How do you get a grip on a patch of protein where greasy side chains sit among polar groups and exposed backbone, partly on a helix and partly on loops? That is the chemical problem posed by this site on bacterial redox-active disulfide protein 2, and our candidate is an 88-residue minibinder.

The target sequence: MIQVKILGTGCAKCNQLADAVKALIAADSIVAEVEKVEDIQKIMSYNVLSTPALVVDGEVRASGRVPSADELRSLLSPKAKGCCCKGSSGSSCC

The starting binder: SPREYMVKRLMRRILRLLLKGPKSEKEKEEVRRLVREFIRYASREYIENLLELLKLFIRRYAKRSERMFRFVEELYRRVERAVKRKPQ

Backbone model:
């Protein structure tokens, strides 16, 4: 089960992100739990400097914007990690 | 960039001090100083981000501390005016 947290509240972008995430979860039958985090103390624990922010399994995957549906699909994927062993643009790592 | 790194550091320091809750006029003046420096160097995008986060601090303090609520409202108005003056 994927844990999805949406940091921020009340603004148009925050609502757009929440709606987009929920729509994608429903459309792709993703097994996920979605929570809105509105408390500034909790939001700051993620070290983000902008809202809304998308957190997937404890990792901040986007902030300050509403990703496209295609980007959200990638961001909700468990394979989104810091390893650059097959990074875009052909960069090598490890 | 070095400027972006500095701007992020300033923003984080401001936010940490606000979360802790400055208790003296000296501590409040330090926050004001950091906000002035942040506004001086930050792009409009970063200033707008701070403005949105200040709304959350206003909400946090609205029923917890009249003194902090008024202080954060002061900062909000300063940052709001700064957004209007910054070029895109």
């Amino acid at each position: 089960m994927i844990q999805v947290k949406i940091l921020g509240t009340g603004c148009a972008k925050c609502n757009q992100l929440a709606d987009a995430v929920k729509a994608l979860i429903a459309a792709d039958s993703i097994v996920a739990e979605v929570e809105k985090v509105e408390d500034i103390q909790k939001i700051m624990s993620y070290n983000v400097l902008s809202t809304p922010a998308l957190v997937v399994d404890g990792e901040v995957r986007a902030s300050g914007r509403v990703p496209s549906a295609d980007e959200l699909r990638s961001l909700l994927s468990p394979k989104a990690k810091g390893c650059c062993c097959k990074g875009s643009s052909g960069s090598s790592c490890c | 960039s070095p400027r972006e790194y500095m701007v992020k550091r300033l923003m984080r320091r401001i936010l940490r001090l606000l979360l802790k809750g400055p208790k003296s006029e000296k501590e409040k003046e330090e926050v004001r100083r950091l906000v002035r420096e942040f506004i001086r160097y930050a792009s409009r995008e970063y200033i707008e981000n701070l403005l949105e986060l200040l709304k959350l601090f206003i909400r946090r303090y609205a029923k917890r501390s009249e003194r902090m609520f008024r202080f954060v409202e002061e900062l909000y108005r300063r940052v709001e005016r700064a957004v209007k003056r910054k070029p895109q």

Nothing here has been made or tested, so structures and outcomes alike are computed.

The binder's first helix lies against the target's helical Gln41 and Met44 and its loop residue Leu49. The binder's third helix reaches from target Thr9 across Ile40 to Ser50. Each trial edits the incumbent, meaning the best design so far, and edited residues always belong to the binder.

Problem: In the third helix, Leu53 touches target Leu49, and Leu56 touches target Thr9 and Ile40. Does phenylalanine in place of Leu53, with isoleucine in place of Leu56, tend to improve or spoil binding?

Solution: It improves predicted binding, and both edits carry forward. Phe53 spreads across target Ile40, Val48, Leu49, Ser50 and Thr51, while Ile56 keeps the old partners. The broad ring plausibly helps by bridging helix and loop, though the two edits share the credit.

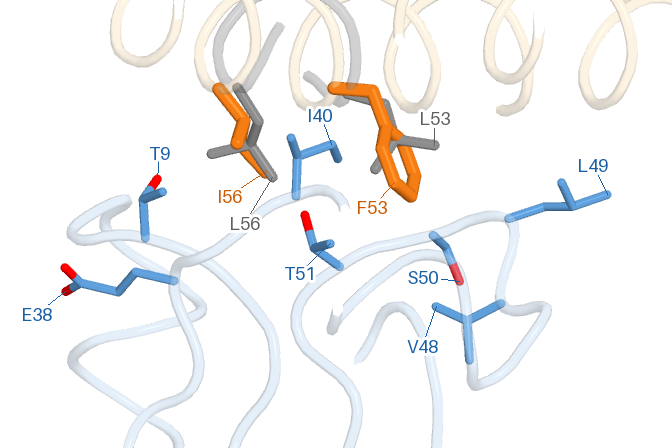
Phenylalanine in place of Leu53 and isoleucine in place of Leu56, with old side chains gray, new ones orange, and target residues, including Thr9, Ile40 and Leu49, blue. Only one of the repeated predictions is pictured each time, with dashes for its possible hydrogen bonds; the text goes by what most predictions agree on, which may be fewer bonds.

Problem: Leu19, in the first helix, rests on target Gln41 and Met44, and Ile56 on target Thr9 and Ile40. Suppose we put tryptophan in place of Leu19 and valine in place of Ile56. What happens to binding?

Solution: It would probably weaken greatly, so the incumbent stays. No reliable bound structure emerges. Tryptophan may be too bulky, or valine too short.

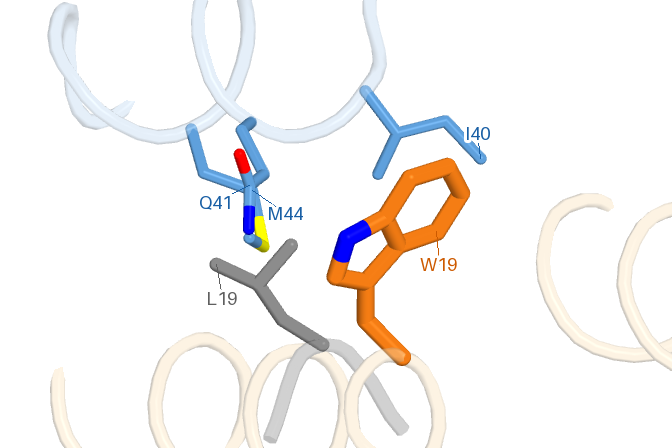
Tryptophan in place of Leu19, with target Ile40, Gln41 and Met44.

Problem: In the first helix, Lys8 meets target Leu49, and Leu19 meets target Gln41 and Met44. If we put isoleucine in place of each, do we lose affinity?

Solution: Yes, predicted affinity falls sharply, and the binder's placement becomes uncertain. Isoleucine branches close to the backbone, which might suit this helix poorly.

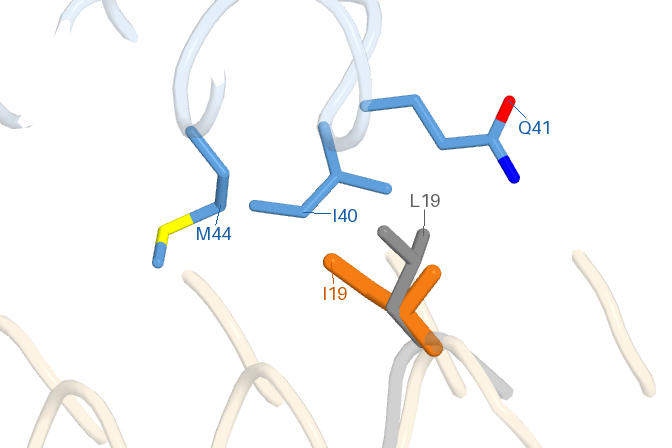
Isoleucine in place of Leu19, with target Ile40, Gln41 and Met44.

Problem: The first helix's Met11 and Leu15 touch target Leu49 and Met44 respectively, and the third helix's Asn49 touches target Ser50. With glutamine in place of Met11, methionine in place of Leu15 and aspartate in place of Asn49, does the binder become less sticky?

Solution: Yes, it is predicted to be far less sticky, and the edits are dropped. Without a trustworthy complex, there are no contacts to show which edit or combination is responsible.

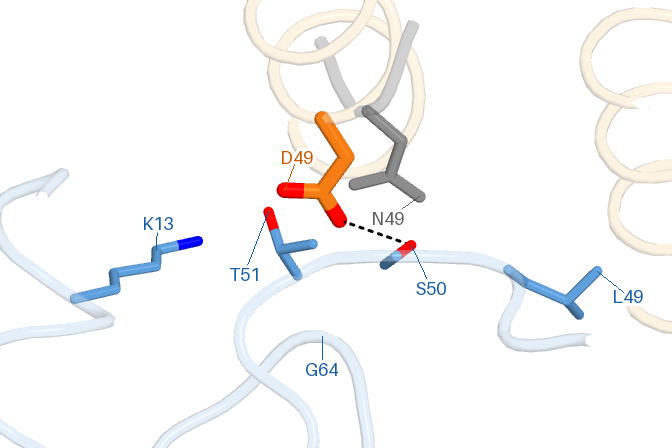
Aspartate in place of Asn49, with target Leu49, Ser50 and Thr51.

Problem: Lys8 leans on target Leu49, and Leu15 on target Met44. Does a variant with glutamate in place of Lys8 and methionine in place of Leu15 bind more tightly than the incumbent?

Solution: Yes, it is predicted to bind more tightly, and it becomes the incumbent. Both positions keep their partners, and binder Arg12 gains a hydrogen bond to the backbone of target Asn47. Glutamate, a helical turn away, may steady that arginine, or flexible methionine may let the helix settle differently.

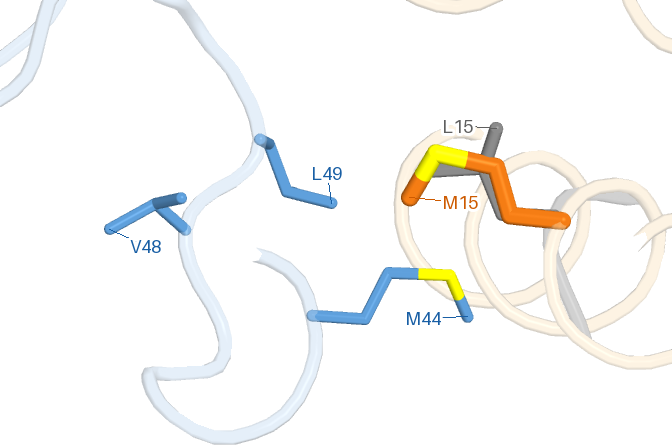
Methionine in place of Leu15, with target Met44, Val48 and Leu49.

Problem: Met11 contacts target Leu49. In the third helix, Glu52 grazes target Cys11 and Thr51, while Arg60 rests on target Ile40 and forms a salt bridge with target Asp39. Do glutamine in place of Met11, aspartate in place of Glu52 and histidine in place of Arg60 improve or spoil binding?

Solution: They improve modelled binding, and all three are kept. Gln11 still lies against target Leu49 and now hydrogen-bonds to its backbone. Asp52 only brushes target Thr51, and His60 keeps target Ile40 but gives up the salt bridge. Binder Phe53 also reaches target Ile43. The added hydrogen bond and packing may outweigh the lost charge pair.

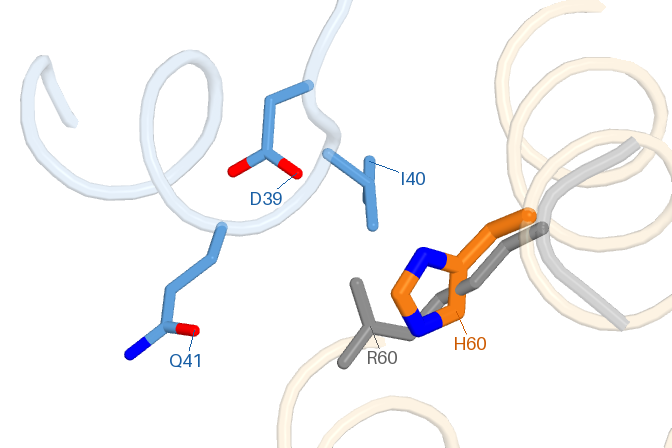
Histidine in place of Arg60, with target Asp39, Ile40 and Gln41.

Problem: Gln11 hydrogen-bonds to target Leu49, and Arg16, on the same helix, skims target Met44. Suppose we introduce tyrosine in place of Gln11 and isoleucine in place of Arg16. How does binding respond?

Solution: It would likely weaken a great deal. Both new residues retain the old contacts, but binder Phe53 loses target Val48 while binder Arg59 picks up target Gly10. These small shifts do not readily explain so large a loss.

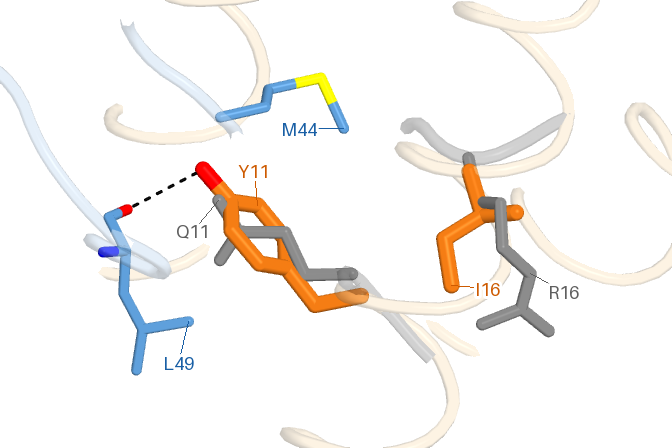
Tyrosine in place of Gln11 and isoleucine in place of Arg16, with target Met44 and Leu49.

Problem: Leu19 covers target Gln41 and Met44, and the third helix's Phe57 covers target Ile40 and Met44. If we put alanine in place of Leu19 and valine in place of Phe57, do we lose affinity?

Solution: Yes, computed affinity drops steeply. Ala19 touches target Ile40 and makes a backbone hydrogen bond to target Gln41, but neither new residue reaches target Met44. Binder Phe53 shifts onto that methionine and leaves target Ile43, Val48 and Leu49. The smaller side chains seem to open a gap that repacking cannot make good.

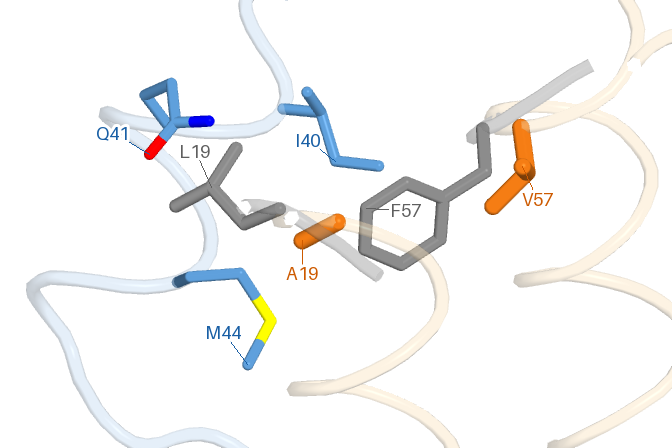
Alanine in place of Leu19 and valine in place of Phe57, with target Ile40, Gln41 and Met44.

Problem: Arg16 grazes target Met44, Asn49 touches target Ser50, and the third helix's Lys55 has no consistent target partner. With leucine in place of Arg16, aspartate in place of Asn49 and isoleucine in place of Lys55, is the binder less sticky?

Solution: Yes, less sticky by prediction, so the incumbent stands. Leu16 settles against target Met44 and Asp49 hydrogen-bonds to target Ser50, gains that leave the decline unexplained.

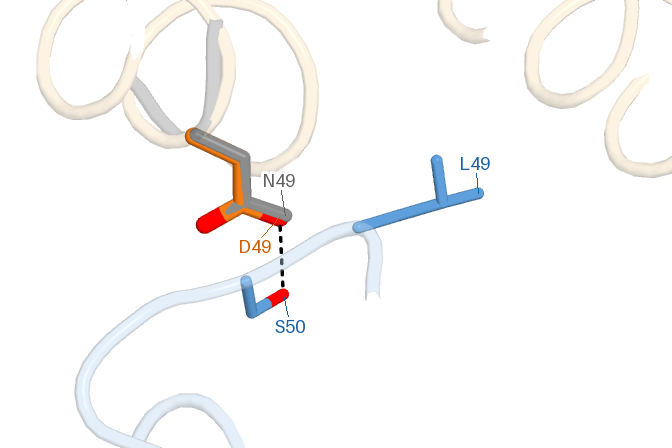
Aspartate in place of Asn49, with target Leu49 and Ser50.

Problem: Phe53 spans target Ile40, Ile43 and the loop from Val48 to Thr51, and Ile56 meets target Thr9, Ile40 and Ile43. Do tyrosine in place of Phe53 and alanine in place of Ile56 give tighter binding than the incumbent's?

Solution: No, predicted binding is much weaker. Tyr53 gains target Thr9 but loses Ile43, Val48 and Ser50, and Ala56 keeps only target Thr9. New hydrogen bonds from binder Asn49 and Arg59 to the target's backbone apparently cannot replace the lost nonpolar packing.

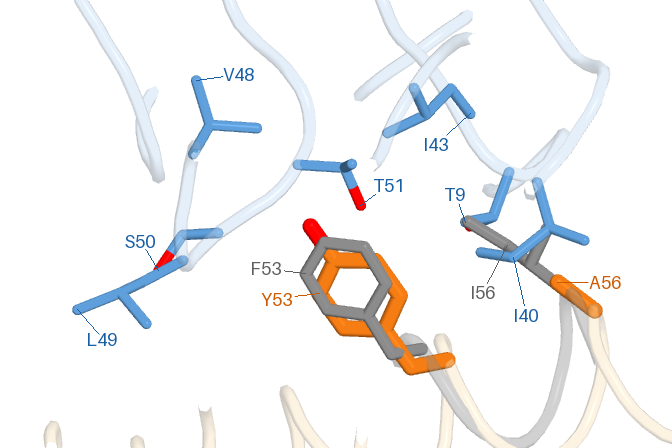
Tyrosine in place of Phe53 and alanine in place of Ile56, with target Thr9, Ile40, Ile43 and Leu49.

Problem: Arg12 bonds to the backbone of target Asn47 and lies along target Leu49, while Ile56 sits among target Thr9, Ile40 and Ile43. Does lysine in place of Arg12, with phenylalanine in place of Ile56, help or spoil binding?

Solution: It badly spoils predicted binding, leaving no dependable bound arrangement. Lysine may lack arginine's reach, or the ring may crowd its neighbours.

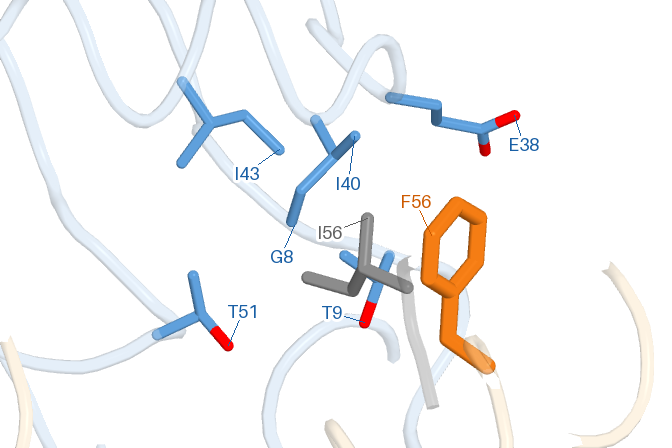
Phenylalanine in place of Ile56, with target Thr9, Ile40 and Ile43.

Problem: Met15 touches target Met44, Asn49 target Ser50, and Phe57 target Ile40 and Met44. Suppose we try glutamate in place of both Met15 and Asn49, and tyrosine in place of Phe57. What becomes of binding?

Solution: It is expected to weaken severely, and the complex is too uncertain to read. One possibility is that charged and polar groups pay heavily for shedding water beside the target's greasy helix.

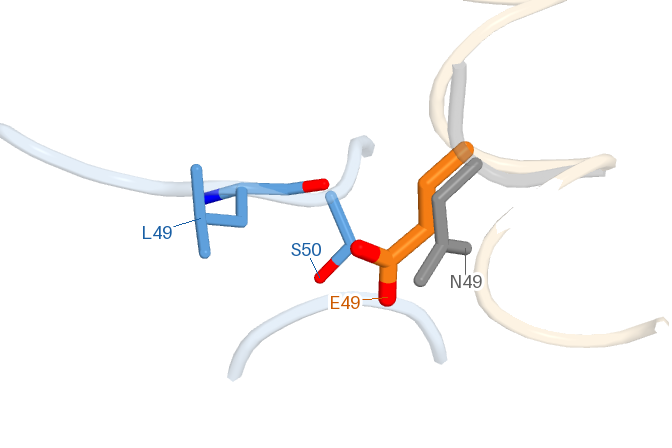
Glutamate in place of Asn49, overlaid on the earlier design's pose, with target Leu49 and Ser50.

Problem: Glu8 rests on target Leu49, and Phe57 on target Ile40 and Met44. If we use valine in place of Glu8 and isoleucine in place of Phe57, do we lose affinity?

Solution: Yes, modelled affinity falls a long way. Val8 keeps its partner, but Ile57 loses target Met44 and scarcely reaches Ile40, and binder Phe53 slips off target Ile43. This suggests that position 57 needs size and shape as well as greasiness.

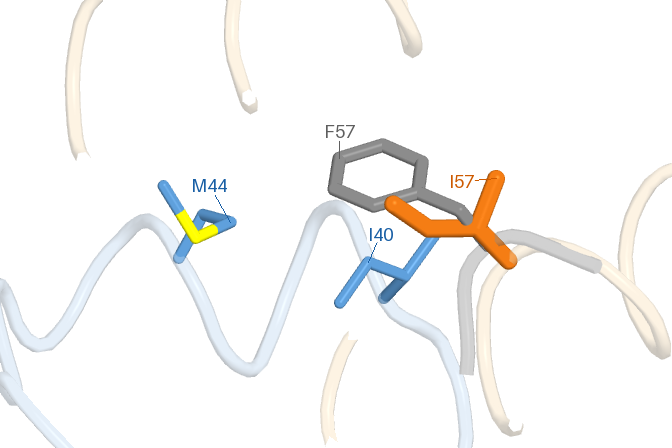
Isoleucine in place of Phe57, with target Ile40 and Met44.

Problem: Gln11 holds the backbone of target Leu49, and Phe57 lies over target Ile40 and Met44. With tryptophan in place of Gln11 and proline in place of Phe57, does the binder become less sticky?

Solution: Yes, far less sticky in the prediction, with no convincing placement. Proline lacks the backbone hydrogen that a helix relies on and may distort the third helix, while tryptophan may crowd the target's loop.

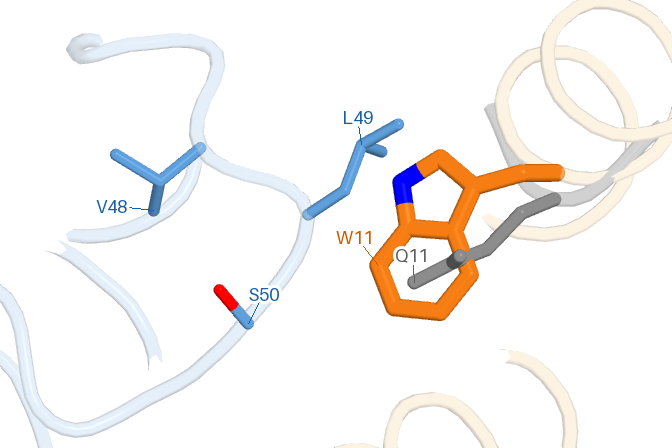
Tryptophan in place of Gln11, overlaid on the earlier design's pose, with target Val48, Leu49 and Ser50.

Problem: Ile56 and Phe57 share target Ile40, the former also touching target Thr9 and Ile43, the latter Met44. Do tyrosine in place of Ile56 and leucine in place of Phe57 tighten binding?

Solution: No, computed binding is far looser, and the geometry is unresolved. Moving the aromatic ring one position along presumably mismatches the surface.

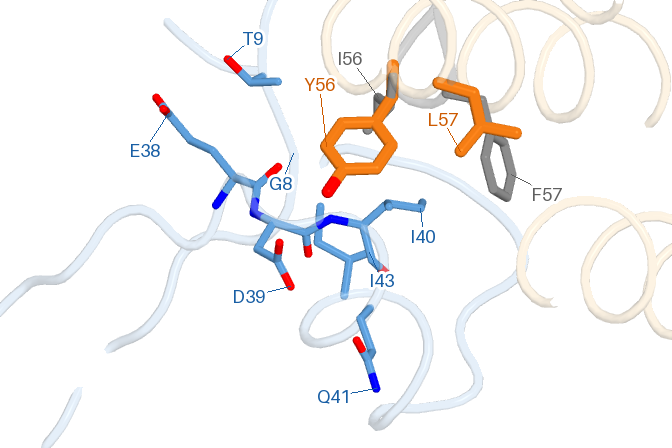
Tyrosine in place of Ile56 and leucine in place of Phe57, overlaid on the earlier design's pose, with target Thr9, Ile40 and Ile43.

Problem: Arg12 engages target Asn47 and Leu49, Met15 target Met44, and Ile56 target Thr9, Ile40 and Ile43. Does methionine in place of Arg12, with leucine in place of both Met15 and Ile56, improve or spoil binding?

Solution: It spoils predicted binding by a wide margin. The leucines retain the existing contacts, but Met12 loses the hydrogen bond to target Asn47, and binder Phe53 loses target Ile43 and Val48. Those losses probably outweigh binder Asn49's new hydrogen bonds to the target's loop backbone.

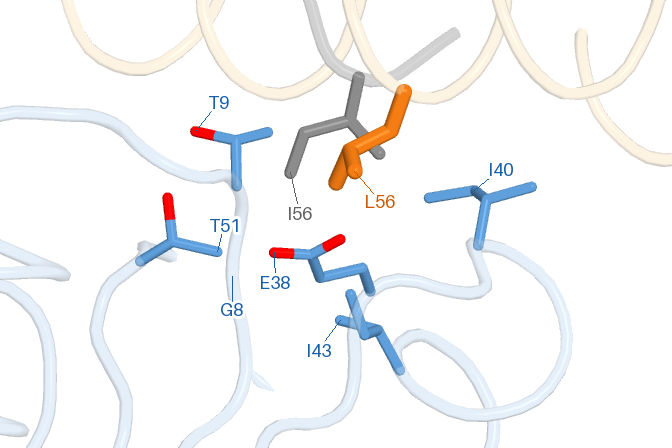
Leucine in place of Ile56, with target Thr9, Glu38, Ile40 and Ile43.

Problem: Gln11 hydrogen-bonds to target Leu49, and the third helix's Arg59 leans on target Thr9. Suppose we put methionine in place of Gln11 and lysine in place of Arg59. What happens to binding?

Solution: Little change is predicted, and the incumbent stays. Met11 touches target Leu49 without the hydrogen bond, while Lys59 forms one to target Thr9. The changes may cancel, or neither may matter much.

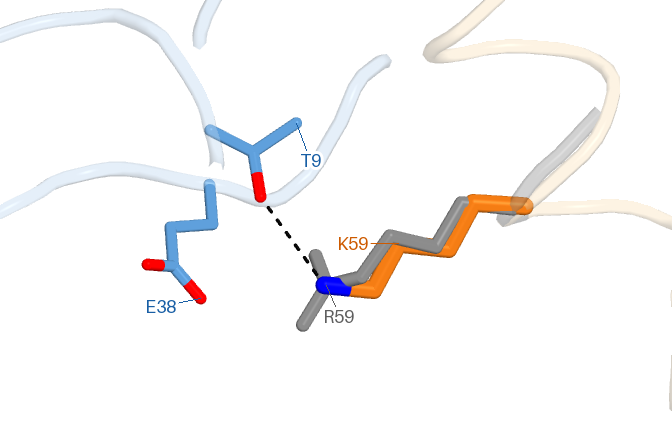
Lysine in place of Arg59, with target Thr9 and Glu38.

Problem: Leu19 contacts target Gln41 and Met44, Phe57 target Ile40 and Met44, and Arg59 target Thr9. If we put phenylalanine in place of both Leu19 and Arg59, and histidine in place of Phe57, do we lose affinity?

Solution: Yes, predicted affinity falls heavily, and no credible complex forms. Histidine's smaller, more polar ring may cover the target's helix poorly, although either new phenylalanine could contribute.

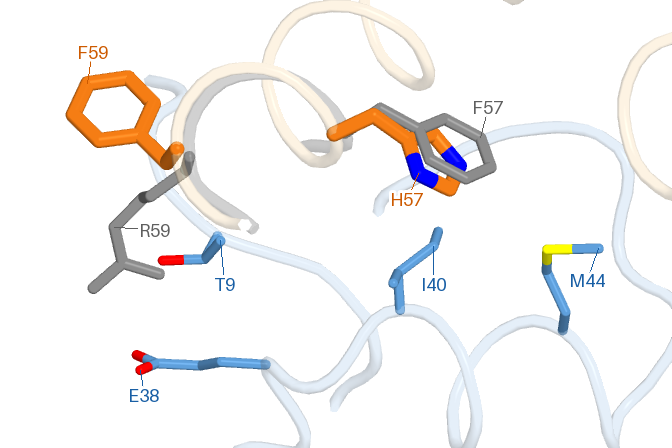
Phenylalanine in place of Arg59 and histidine in place of Phe57, overlaid on the earlier design's pose, with target Thr9, Ile40 and Met44.

The best design overall is the incumbent from the sixth trial, predicted to bind far better than the start. Its edits give it Glu8, Gln11, Met15, Asp52, Phe53, Ile56 and His60.

Its sequence: SPREYMVERLQRRIMRLLLKGPKSEKEKEEVRRLVREFIRYASREYIENLLDFLKIFIRHYAKRSERMFRFVEELYRRVERAVKRKPQ

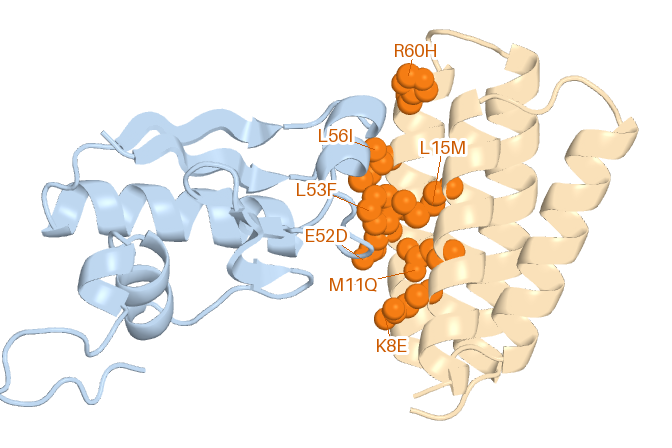
The whole final complex, with the target pale blue, the binder pale orange and side chains that differ from the start as orange spheres.

So what does this target want? Since every edit comes with companions, the preferences at single positions are inferences. The predictions favor a closely fitted nonpolar core on the binder's third helix: Phe53 bridging the target's helix and loop, medium-sized Ile56 against target Thr9, Ile40 and Ile43, and Phe57 over target Ile40 and Met44. On the binder's first helix, they favor nonpolar Met15 and Leu19 around target Met44.

At the edge, they favor long polar side chains beside target Leu49, with binder Glu8 touching it and Arg12 and Gln11 bonding to the loop's backbone. Methionine at binder position 11 is tolerated when paired with lysine at 59, and the salt bridge to target Asp39 appears dispensable.

The predictions discourage replacing binder Phe57, Leu19 or Arg12, shrinking or enlarging Ile56, and putting a large aromatic ring at position 11. They also disfavor variants that pull Phe53 away from the target's loop, even when new hydrogen bonds appear elsewhere.